The target is the ethanolamine utilization protein EutP from Halanaerobium.

Target sequence: MKKAMLIGKSGSGKTTLIQLLSSEKIRYNKTQAMEYYPEFIDTPGEYIESRRYYNAIISSVDQCENMVLVQAATDHDSVFPPNFAKTFNQNILGVITKIDKDSAQIEQAEKILQRAGVNKIFKISSITKEGLAELKKYLKIK

Starting nanobody, numbered sequentially along its chain: EVQLVESGGGLVQAGGSLRLSCVASGISLDMYANAWYRQPPGNERDWVATIIVDRTSYADSVKGRFTVSRDNAKNTLYLQMNSLEPEDTATYYCWDHDYQIWGQGTLVTVSS

Backbone model:
Amino acid sequence: MKKAMLIGKSGSGKTTLIQLLSSEKIRYNKTQAMEYYPEFIDTPGEYIESRRYYNAIISSVDQCENMVLVQAATDHDSVFPPNFAKTFNQNILGVITKIDKDSAQIEQAEKILQRAGVNKIFKISSITKEGLAELKKYLKIK
Amino acid sequence: EVQLVESGGGLVQAGGSLRLSCVASGISLDMYANAWYRQPPGNERDWVATIIVDRTSYADSVKGRFTVSRDNAKNTLYLQMNSLEPEDTATYYCWDHDYQIWGQGTLVTVSS
């Protein structure tokens, strides 16, 4: 069973997050479809942005222990349906990315994830490494 | 024009039941992500229930008493409300996430 399925808008930093969390160095090929890594499933941003792909998310999530909703602190819009997270049985968490950016609005990103039904939220920067160790420990990644 | 129109509200005694309907019109609607909200008098709009494809979730205050469902052939979202309590008094709104639109609301009043 995989560690996590990552779901978030295009440009939310999912790819970078997977690279930072992975036990192995990842060779990365962008596609229009789900990306299956050893420990993670990456969803194309279009899958949560577009109504017709909810079935693909639903059918794949059972392969994962955790479901991770990713929101960039620099993005003021939400793509997640209200309480989307509560419709799944997986362990749910949120990750706020890009918290180091001058335009970051961390409190707004928290509210977006909370409205999506997420209670456990991690705040990370890929540049400063803030929050990464705690997230790795929570996901049980070495 | 895409519109959502709620109906089925009214006055009901505590312990009673109501079934709300939300009819989509203006286009053929494939309703994958929908929700019900309610706004009690003098308060903010609160989330009640979400349906995504065939998965549902409910606010703790209504769980076990309310059921959200959908009939795609009729372009209609439903909220079956059982064991109604005075605290359920509110204007009920449907929401479509894909079109980012609200209905105009239907008033439910639960008397003791």
């Amino acid at each position: 069973m995989k560690k996590a399925m990552l779901i978030g808008k295009s440009g939310s930093g999912k790819t970078t997050l997977i690279q930072l969390l992975s036990s192995e160095k990842i060779r990365y090929n962008k596609t229009q479809a789900m990306e299956y890594y050893p420990e993670f499933i990456d969803t194309p941003g279009e899958y949560i942005e577009s109504r017709r792909y909810y079935n693909a998310i639903i059918s794949s999530v059972d392969q994962c222990e955790n479901m991770v909703l990713v929101q960039a602190a620099t993005d003021h819009d939400s793509v997640f349906p209200p309480n989307f997270a509560k419709t799944f049985n997986q362990n749910i968490l949120g990750v706020i990315t890009k918290i180091d950016k001058d335009s970051a609005q961390i409190e707004q990103a928290e509210k977006i994830l909370q409205r999506a039904g997420v209670n456990k939220i991690f705040k990370i920067s890929s540049i400063t490494k803030e929050g990464l160790a705690e997230l790795k420990k929570y996901l049980k990644i070495k | 024009e895409v519109q959502l129109v709620e109906s089925g509200g009214g006055l009901v005694q505590a312990g009673g039941s109501l079934r709300l309907s939300c009819v989509a019109s203006g286009i053929s609607l494939d309703m994958y992500a929908n929700a019900w909200y309610r706004q009690p008098p003098g308060n903010e709009r609160d989330w009640v229930a979400t349906i995504i494809v065939d998965r549902t979730s409910y606010a703790d205050s209504v769980k076990g008493r309310f059921t959200v469902s959908r009939d795609n052939a009729k372009n209609t979202l439903y909220l079956q409300m059982n064991s109604l309590e005075p605290e359920d008094t509110a204007t009920y709104y449907c929401w479509d996430h894909d079109y980012q639109i609200w209905g105009q609301g239907t008033l439910v009043t639960v008397s003791s």

All structures and binding effects here are computed predictions, not measurements.

Step 1. Does the leucine 29 to alanine variant outperform the starting nanobody at binding?

Prediction: Yes, it outperforms, and becomes the parent, the design on which further mutations are made. In CDR1, Leu29 has no lasting contact with the target, while Ala29 grazes target Arg51. A smaller side chain may let the loop settle better, though so light a contact explains little.

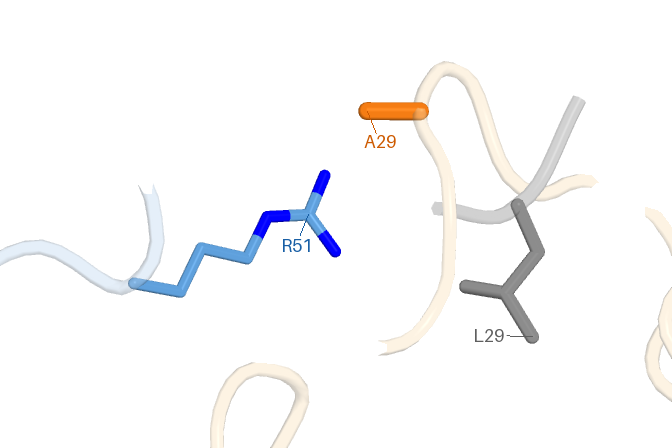
Leucine 29 to alanine, with the old side chain gray, the new one orange and target Arg51 blue. These views use one predicted model apiece and draw its polar contacts as dashes; the discussion ignores those that don't recur across predictions.

Step 2. What does isoleucine 52 to leucine do to binding?

Prediction: It strengthens binding, and the mutation is kept. This CDR2 residue still rests against target Tyr54 and Phe84 but trades Pro81 for Phe88. Leucine branches farther from the backbone, which may suit this aromatic patch. The gain comes even though binder Asp30 loses a backbone hydrogen bond with target Arg51.

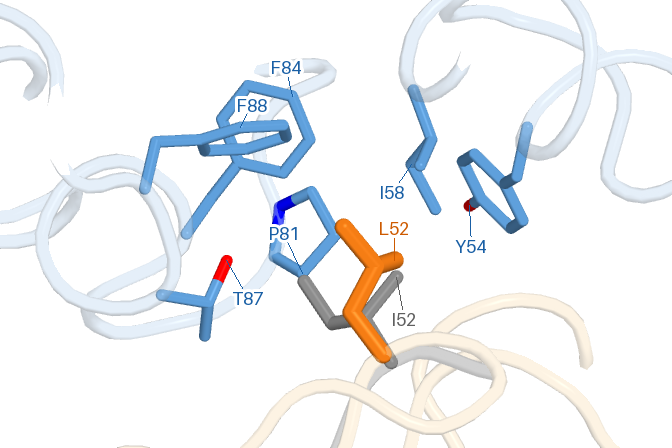
Isoleucine 52 to leucine among target Tyr54, Pro81, Phe84 and Phe88.

Step 3. Weaker or stronger: the binder with tyrosine 32 to lysine?

Prediction: Weaker, so Tyr32 stays in CDR1. Both side chains lie against target Arg51 and Tyr54, and binder Tyr99 gains contact with Arg51. The likely cost is chemical: lysine removes an aromatic ring and brings a positive charge beside an arginine.

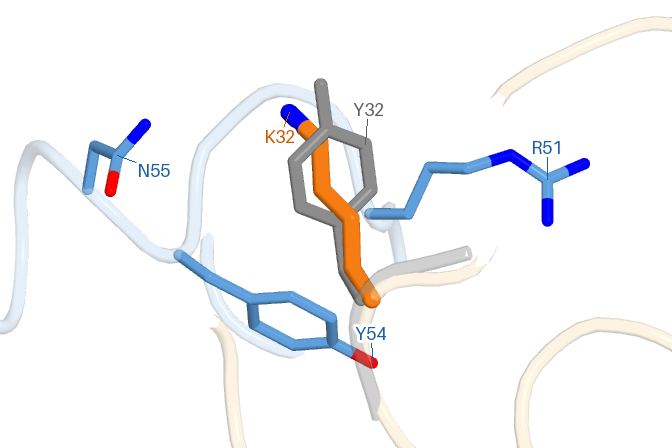
Tyrosine 32 to lysine beside target Arg51, Tyr54 and Asn55.

Step 4. Does alanine 29 to leucine make this nanobody a weaker binder?

Prediction: Yes, weaker, and the parent keeps Ala29. This reversal removes the light touch on target Arg51. Binder Met31 gains contact with target Asn55, but binder Tyr32 leaves target Tyr54, suggesting that position 29 acts through the placement of CDR1.

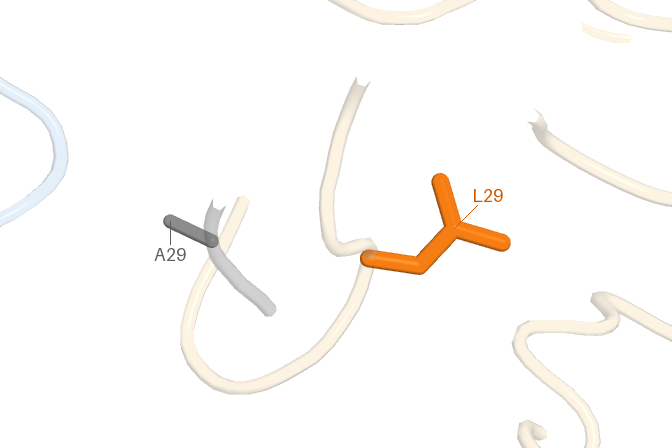
Alanine 29 to leucine, with the old binder laid onto the new pose and no target residue near enough to draw.

Step 5. Would the alanine 33 to leucine variant bind less well than the parent?

Prediction: Yes, far less well, so Ala33 stays. Its methyl group sits in CDR1 against target Tyr54 and Pro81. With leucine, the binder cannot be placed reliably on the target, probably because this spot has no room for a larger side chain.

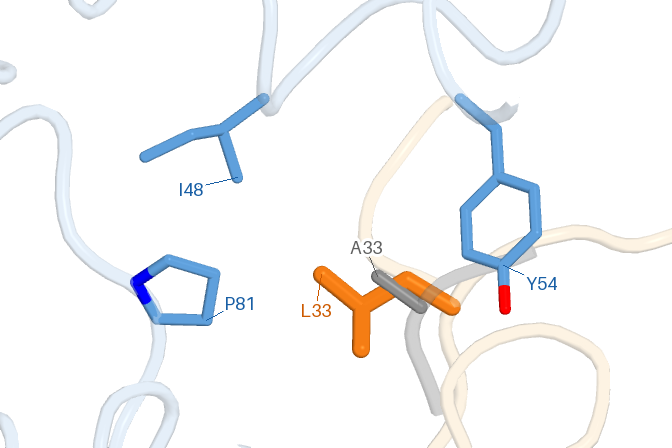
Alanine 33 to leucine near target Ile48, Tyr54 and Pro81.

Step 6. Does tyrosine 99 to proline help or harm binding?

Prediction: It harms binding greatly and is dropped. Tyr99 in CDR3 only brushes target Arg51, and proline makes no persistent contact. Binder Tyr32, Trp47 and Trp95 gain contacts, but binder Ala33 loses target Tyr54 and Pro81, and binder Arg55 loses target Ile58. Proline's constrained backbone may reshape the loop and shift the whole fit.

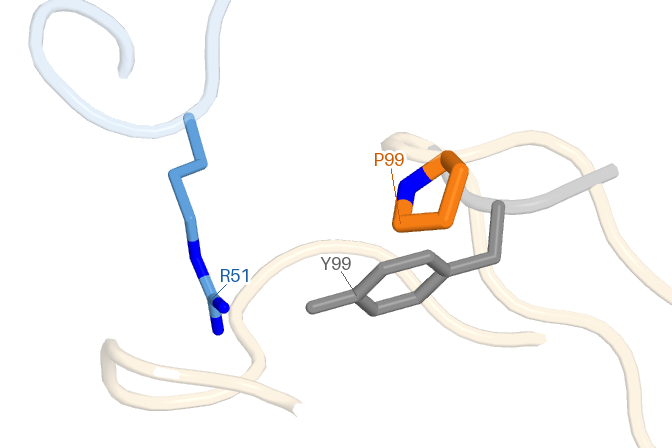
Tyrosine 99 to proline near target Arg51.

Step 7. Does the histidine 97 to phenylalanine variant outperform the parent at binding?

Prediction: No, it underperforms badly, and His97 stays. This CDR3 histidine hydrogen-bonds to the backbone of target Val79 and leans on Phe80 and Pro81. The variant has no dependable binding arrangement, plausibly because phenylalanine is bulkier and cannot make that bond.

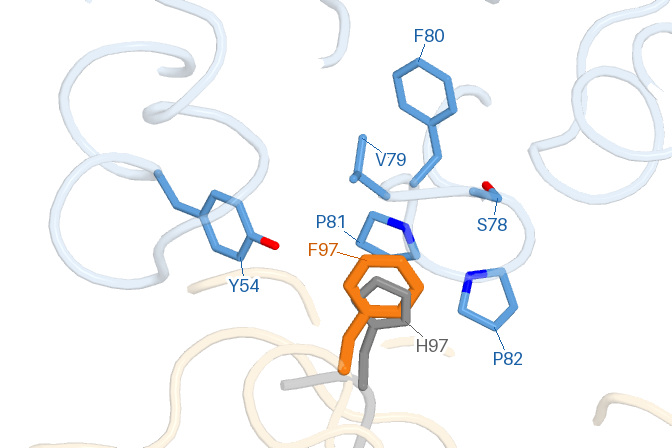
Histidine 97 to phenylalanine beside target Val79, Phe80, Pro81 and Pro82.

Step 8. What do leucine 52 to isoleucine and aspartate 98 to leucine together do to binding?

Prediction: They weaken it, and neither is kept. Position 52 swaps target Phe88 back for Pro81. In CDR3, Asp98 contacts target Arg51 and hydrogen-bonds to Tyr54, whereas Leu98 just skims target Glu49. Binder Ala33 also loses Tyr54. Undoing step 2 could explain the decline, so the effect of Leu98 remains unknown.

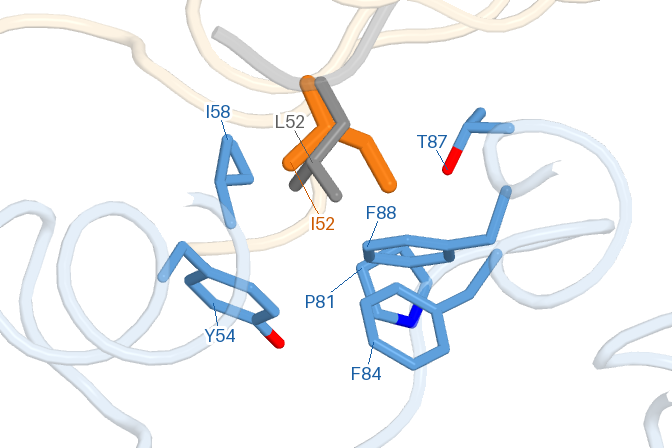
Leucine 52 to isoleucine among target Tyr54, Pro81, Phe84 and Phe88.

Step 9. Weaker or stronger: the binder with leucine 52 to isoleucine and threonine 56 to arginine?

Prediction: Weaker, so the parent stands. Ile52 picks up target Pro81 and Thr87 but again loses Phe88, while binder Trp47 gains target Lys86. At CDR2 position 56, either residue only grazes target Lys86 and Thr87. Isoleucine is the likelier cause, though this pair does not isolate it.

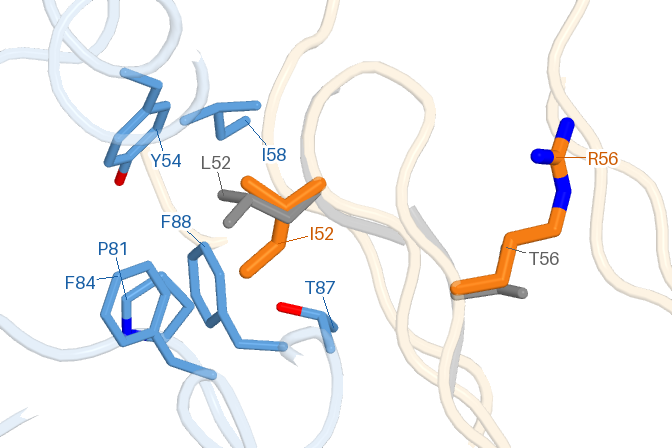
Leucine 52 to isoleucine and threonine 56 to arginine, with target Tyr54, Pro81, Thr87 and Phe88.

Step 10. Does arginine 55 to histidine make this nanobody a weaker binder?

Prediction: Yes, weaker, and Arg55 remains in CDR2. Both residues contact target Ile58, Thr87 and Phe88, but only arginine hydrogen-bonds to the Thr87 backbone, perhaps thanks to its longer reach. Binder Asp98 also loses its hydrogen bond to target Tyr54, and a new one from binder Ser57 to the backbone of target Asn83 apparently fails to compensate.

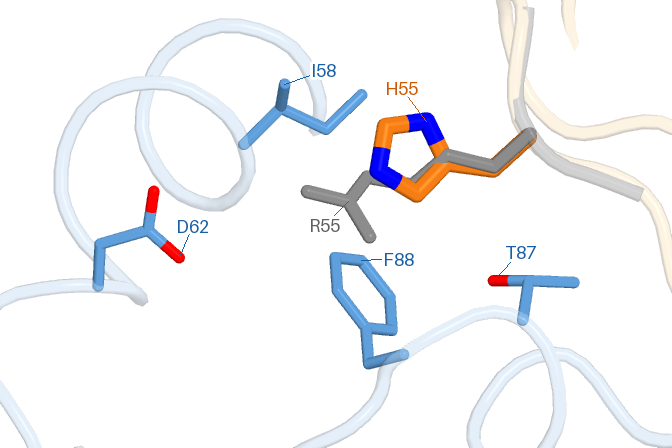
Arginine 55 to histidine beside target Ile58, Asp62, Thr87 and Phe88.

Step 11. Would the variant with serine 57 to alanine and tryptophan 95 to phenylalanine bind less well than the parent?

Prediction: No, it would bind better, and both mutations carry forward. Position 57 in CDR2 still meets target Lys86 and Thr87, and position 95 in CDR3 still meets target Pro82. Binder Ala35 and His97 now reach Pro82 too, and binder Trp47 reaches Lys86. Smaller nonpolar side chains may allow a closer fit, but neither mutation can be credited alone.

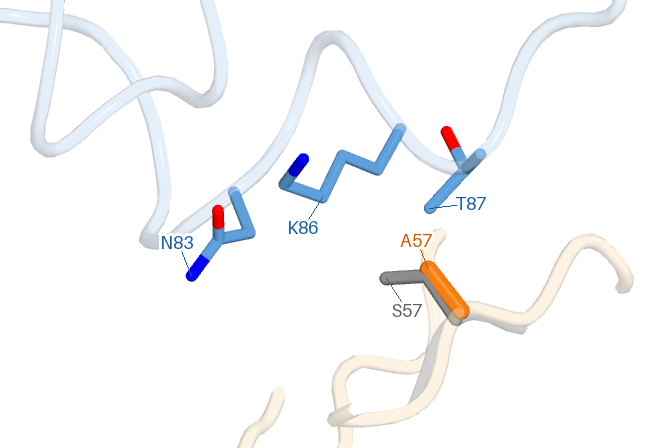
Serine 57 to alanine near target Asn83, Lys86 and Thr87.

Step 12. Do leucine 52 to glutamate and aspartate 98 to arginine help or harm binding?

Prediction: They harm it severely and are discarded. In the parent, Leu52 nestles among target Tyr54, Ile58, Phe84 and Phe88, and Asp98 engages target Arg51 and Tyr54. The variant yields no trustworthy complex. Burying glutamate in a hydrophobic patch could be responsible, as could placing arginine near Arg51.

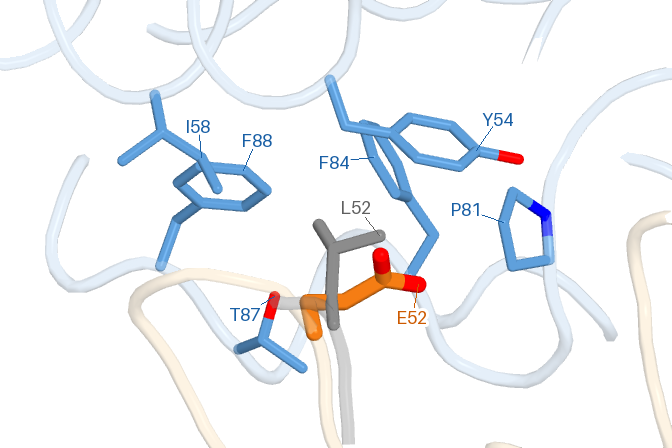
Leucine 52 to glutamate, laid onto the parent's pose, with target Tyr54, Ile58, Phe84 and Phe88.

Step 13. Does the phenylalanine 95 to arginine variant outperform the parent at binding?

Prediction: No, it underperforms, so Phe95 stays. Its ring rests on target Pro82, whereas arginine finds no stable partner, and binder Ala35 loses Pro82 as well. Proline often pairs well with an aromatic face, which a flexible, charged chain probably cannot replace.

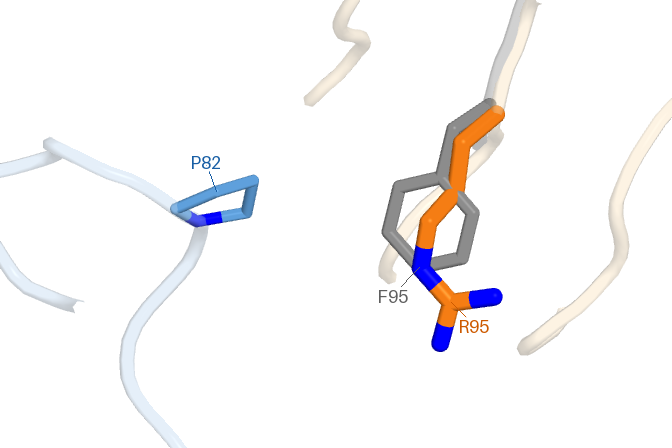
Phenylalanine 95 to arginine beside target Pro82.

Step 14. What does histidine 97 to methionine do to binding?

Prediction: It weakens binding sharply, and the parent is retained. His97 lies along the target loop from Val79 to Pro82, and with methionine the binder's placement becomes uncertain. Neither an aromatic nor a flexible hydrophobic replacement serves, which suggests that histidine's hydrogen bond to the Val79 backbone matters.

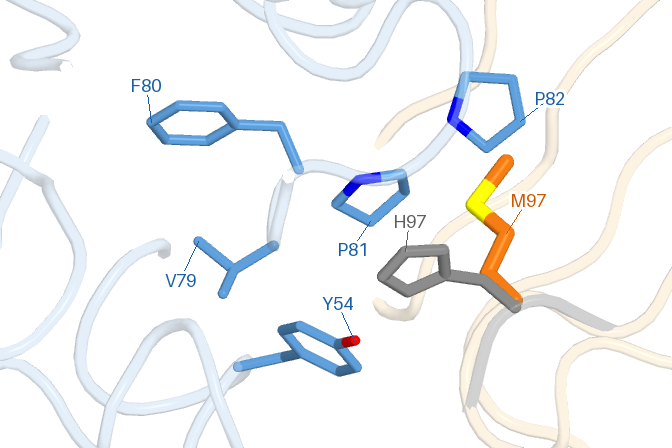
Histidine 97 to methionine, laid onto the parent's pose, with target Val79, Phe80, Pro81 and Pro82.

Step 15. Weaker or stronger: the binder with aspartate 98 to asparagine?

Prediction: Stronger, and this becomes the parent. Asn98 gives up aspartate's contacts with target Arg51 and Tyr54, including the hydrogen bond, and merely brushes Glu49. Binder Tyr32 gains target Ser50, while binder Ala33, Ala35 and Leu52 lose target Tyr54, Pro82 and Ile58, respectively. These contacts do not explain the gain, though removing a negative charge near Glu49 may contribute.

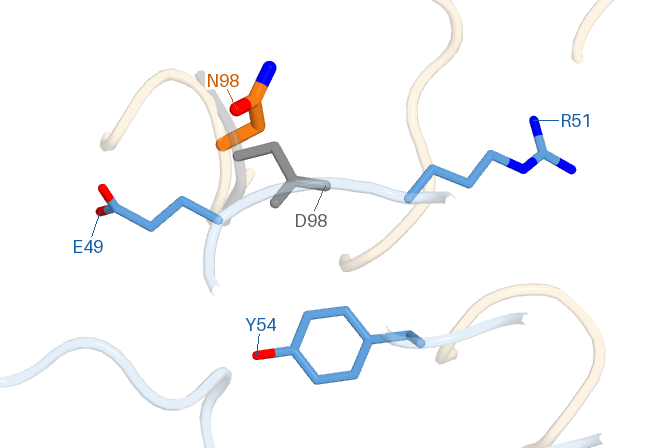
Aspartate 98 to asparagine near target Glu49, Arg51 and Tyr54.

Step 16. Does asparagine 98 to glycine make this nanobody a weaker binder?

Prediction: No, binding is about the same, and the parent keeps Asn98. Glycine loses the faint contact with target Glu49 at no clear cost. The benefit in step 15 may therefore come more from removing aspartate than from adding asparagine.

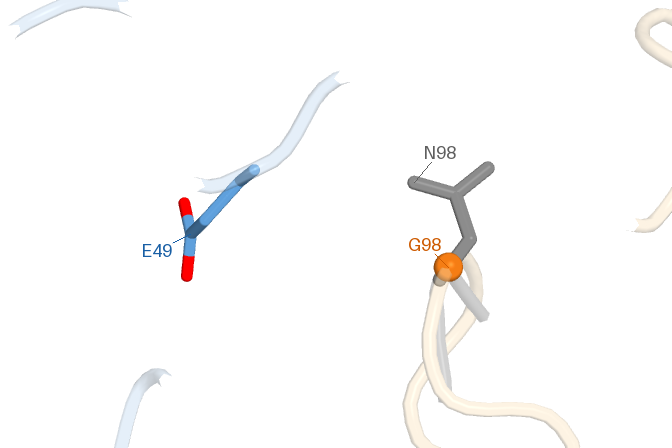
Asparagine 98 to glycine near target Glu49.

The best design comes from step 15 and carries leucine 29 to alanine, isoleucine 52 to leucine, serine 57 to alanine, tryptophan 95 to phenylalanine and aspartate 98 to asparagine. It is predicted to bind far better than the start, with a confidently modelled interface.

Final sequence: EVQLVESGGGLVQAGGSLRLSCVASGISADMYANAWYRQPPGNERDWVATILVDRTAYADSVKGRFTVSRDNAKNTLYLQMNSLEPEDTATYYCFDHNYQIWGQGTLVTVSS

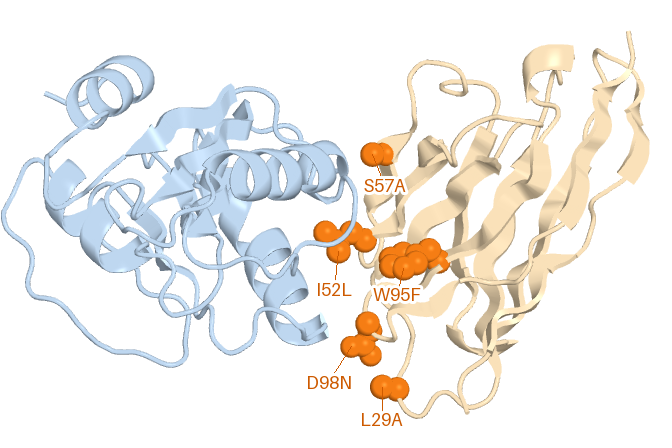
The final complex, with the target pale blue, the binder pale orange and side chains that differ from the start as orange spheres.

Against EutP, the predictions favor a close, largely nonpolar fit secured by hydrogen bonds to the target's backbone. On the binder, that means leucine at 52 for target Tyr54, Phe84 and Phe88, a small residue at 33 against target Pro81, and aromatic rings at 95 for target Pro82 and at 32 for target Arg51 and Tyr54. Binder His97 and Arg55 supply bonds to the backbone of target Val79 and Thr87, respectively. The final model also has binder Thr50 bonded to the backbone of target Pro82 and binder Asp30 in a salt bridge with target Arg51, though no step tests either.

At the edges, the predictions favor alanine at 29, uncharged asparagine or glycine at 98, and alanine at 57 when paired with Phe95. They most strongly disfavor bulk at 33, hydrophobic replacements for His97, proline at 99, and glutamate at 52 combined with arginine at 98. A positive charge at 32 or 95, or histidine at 55, is also expected to weaken binding.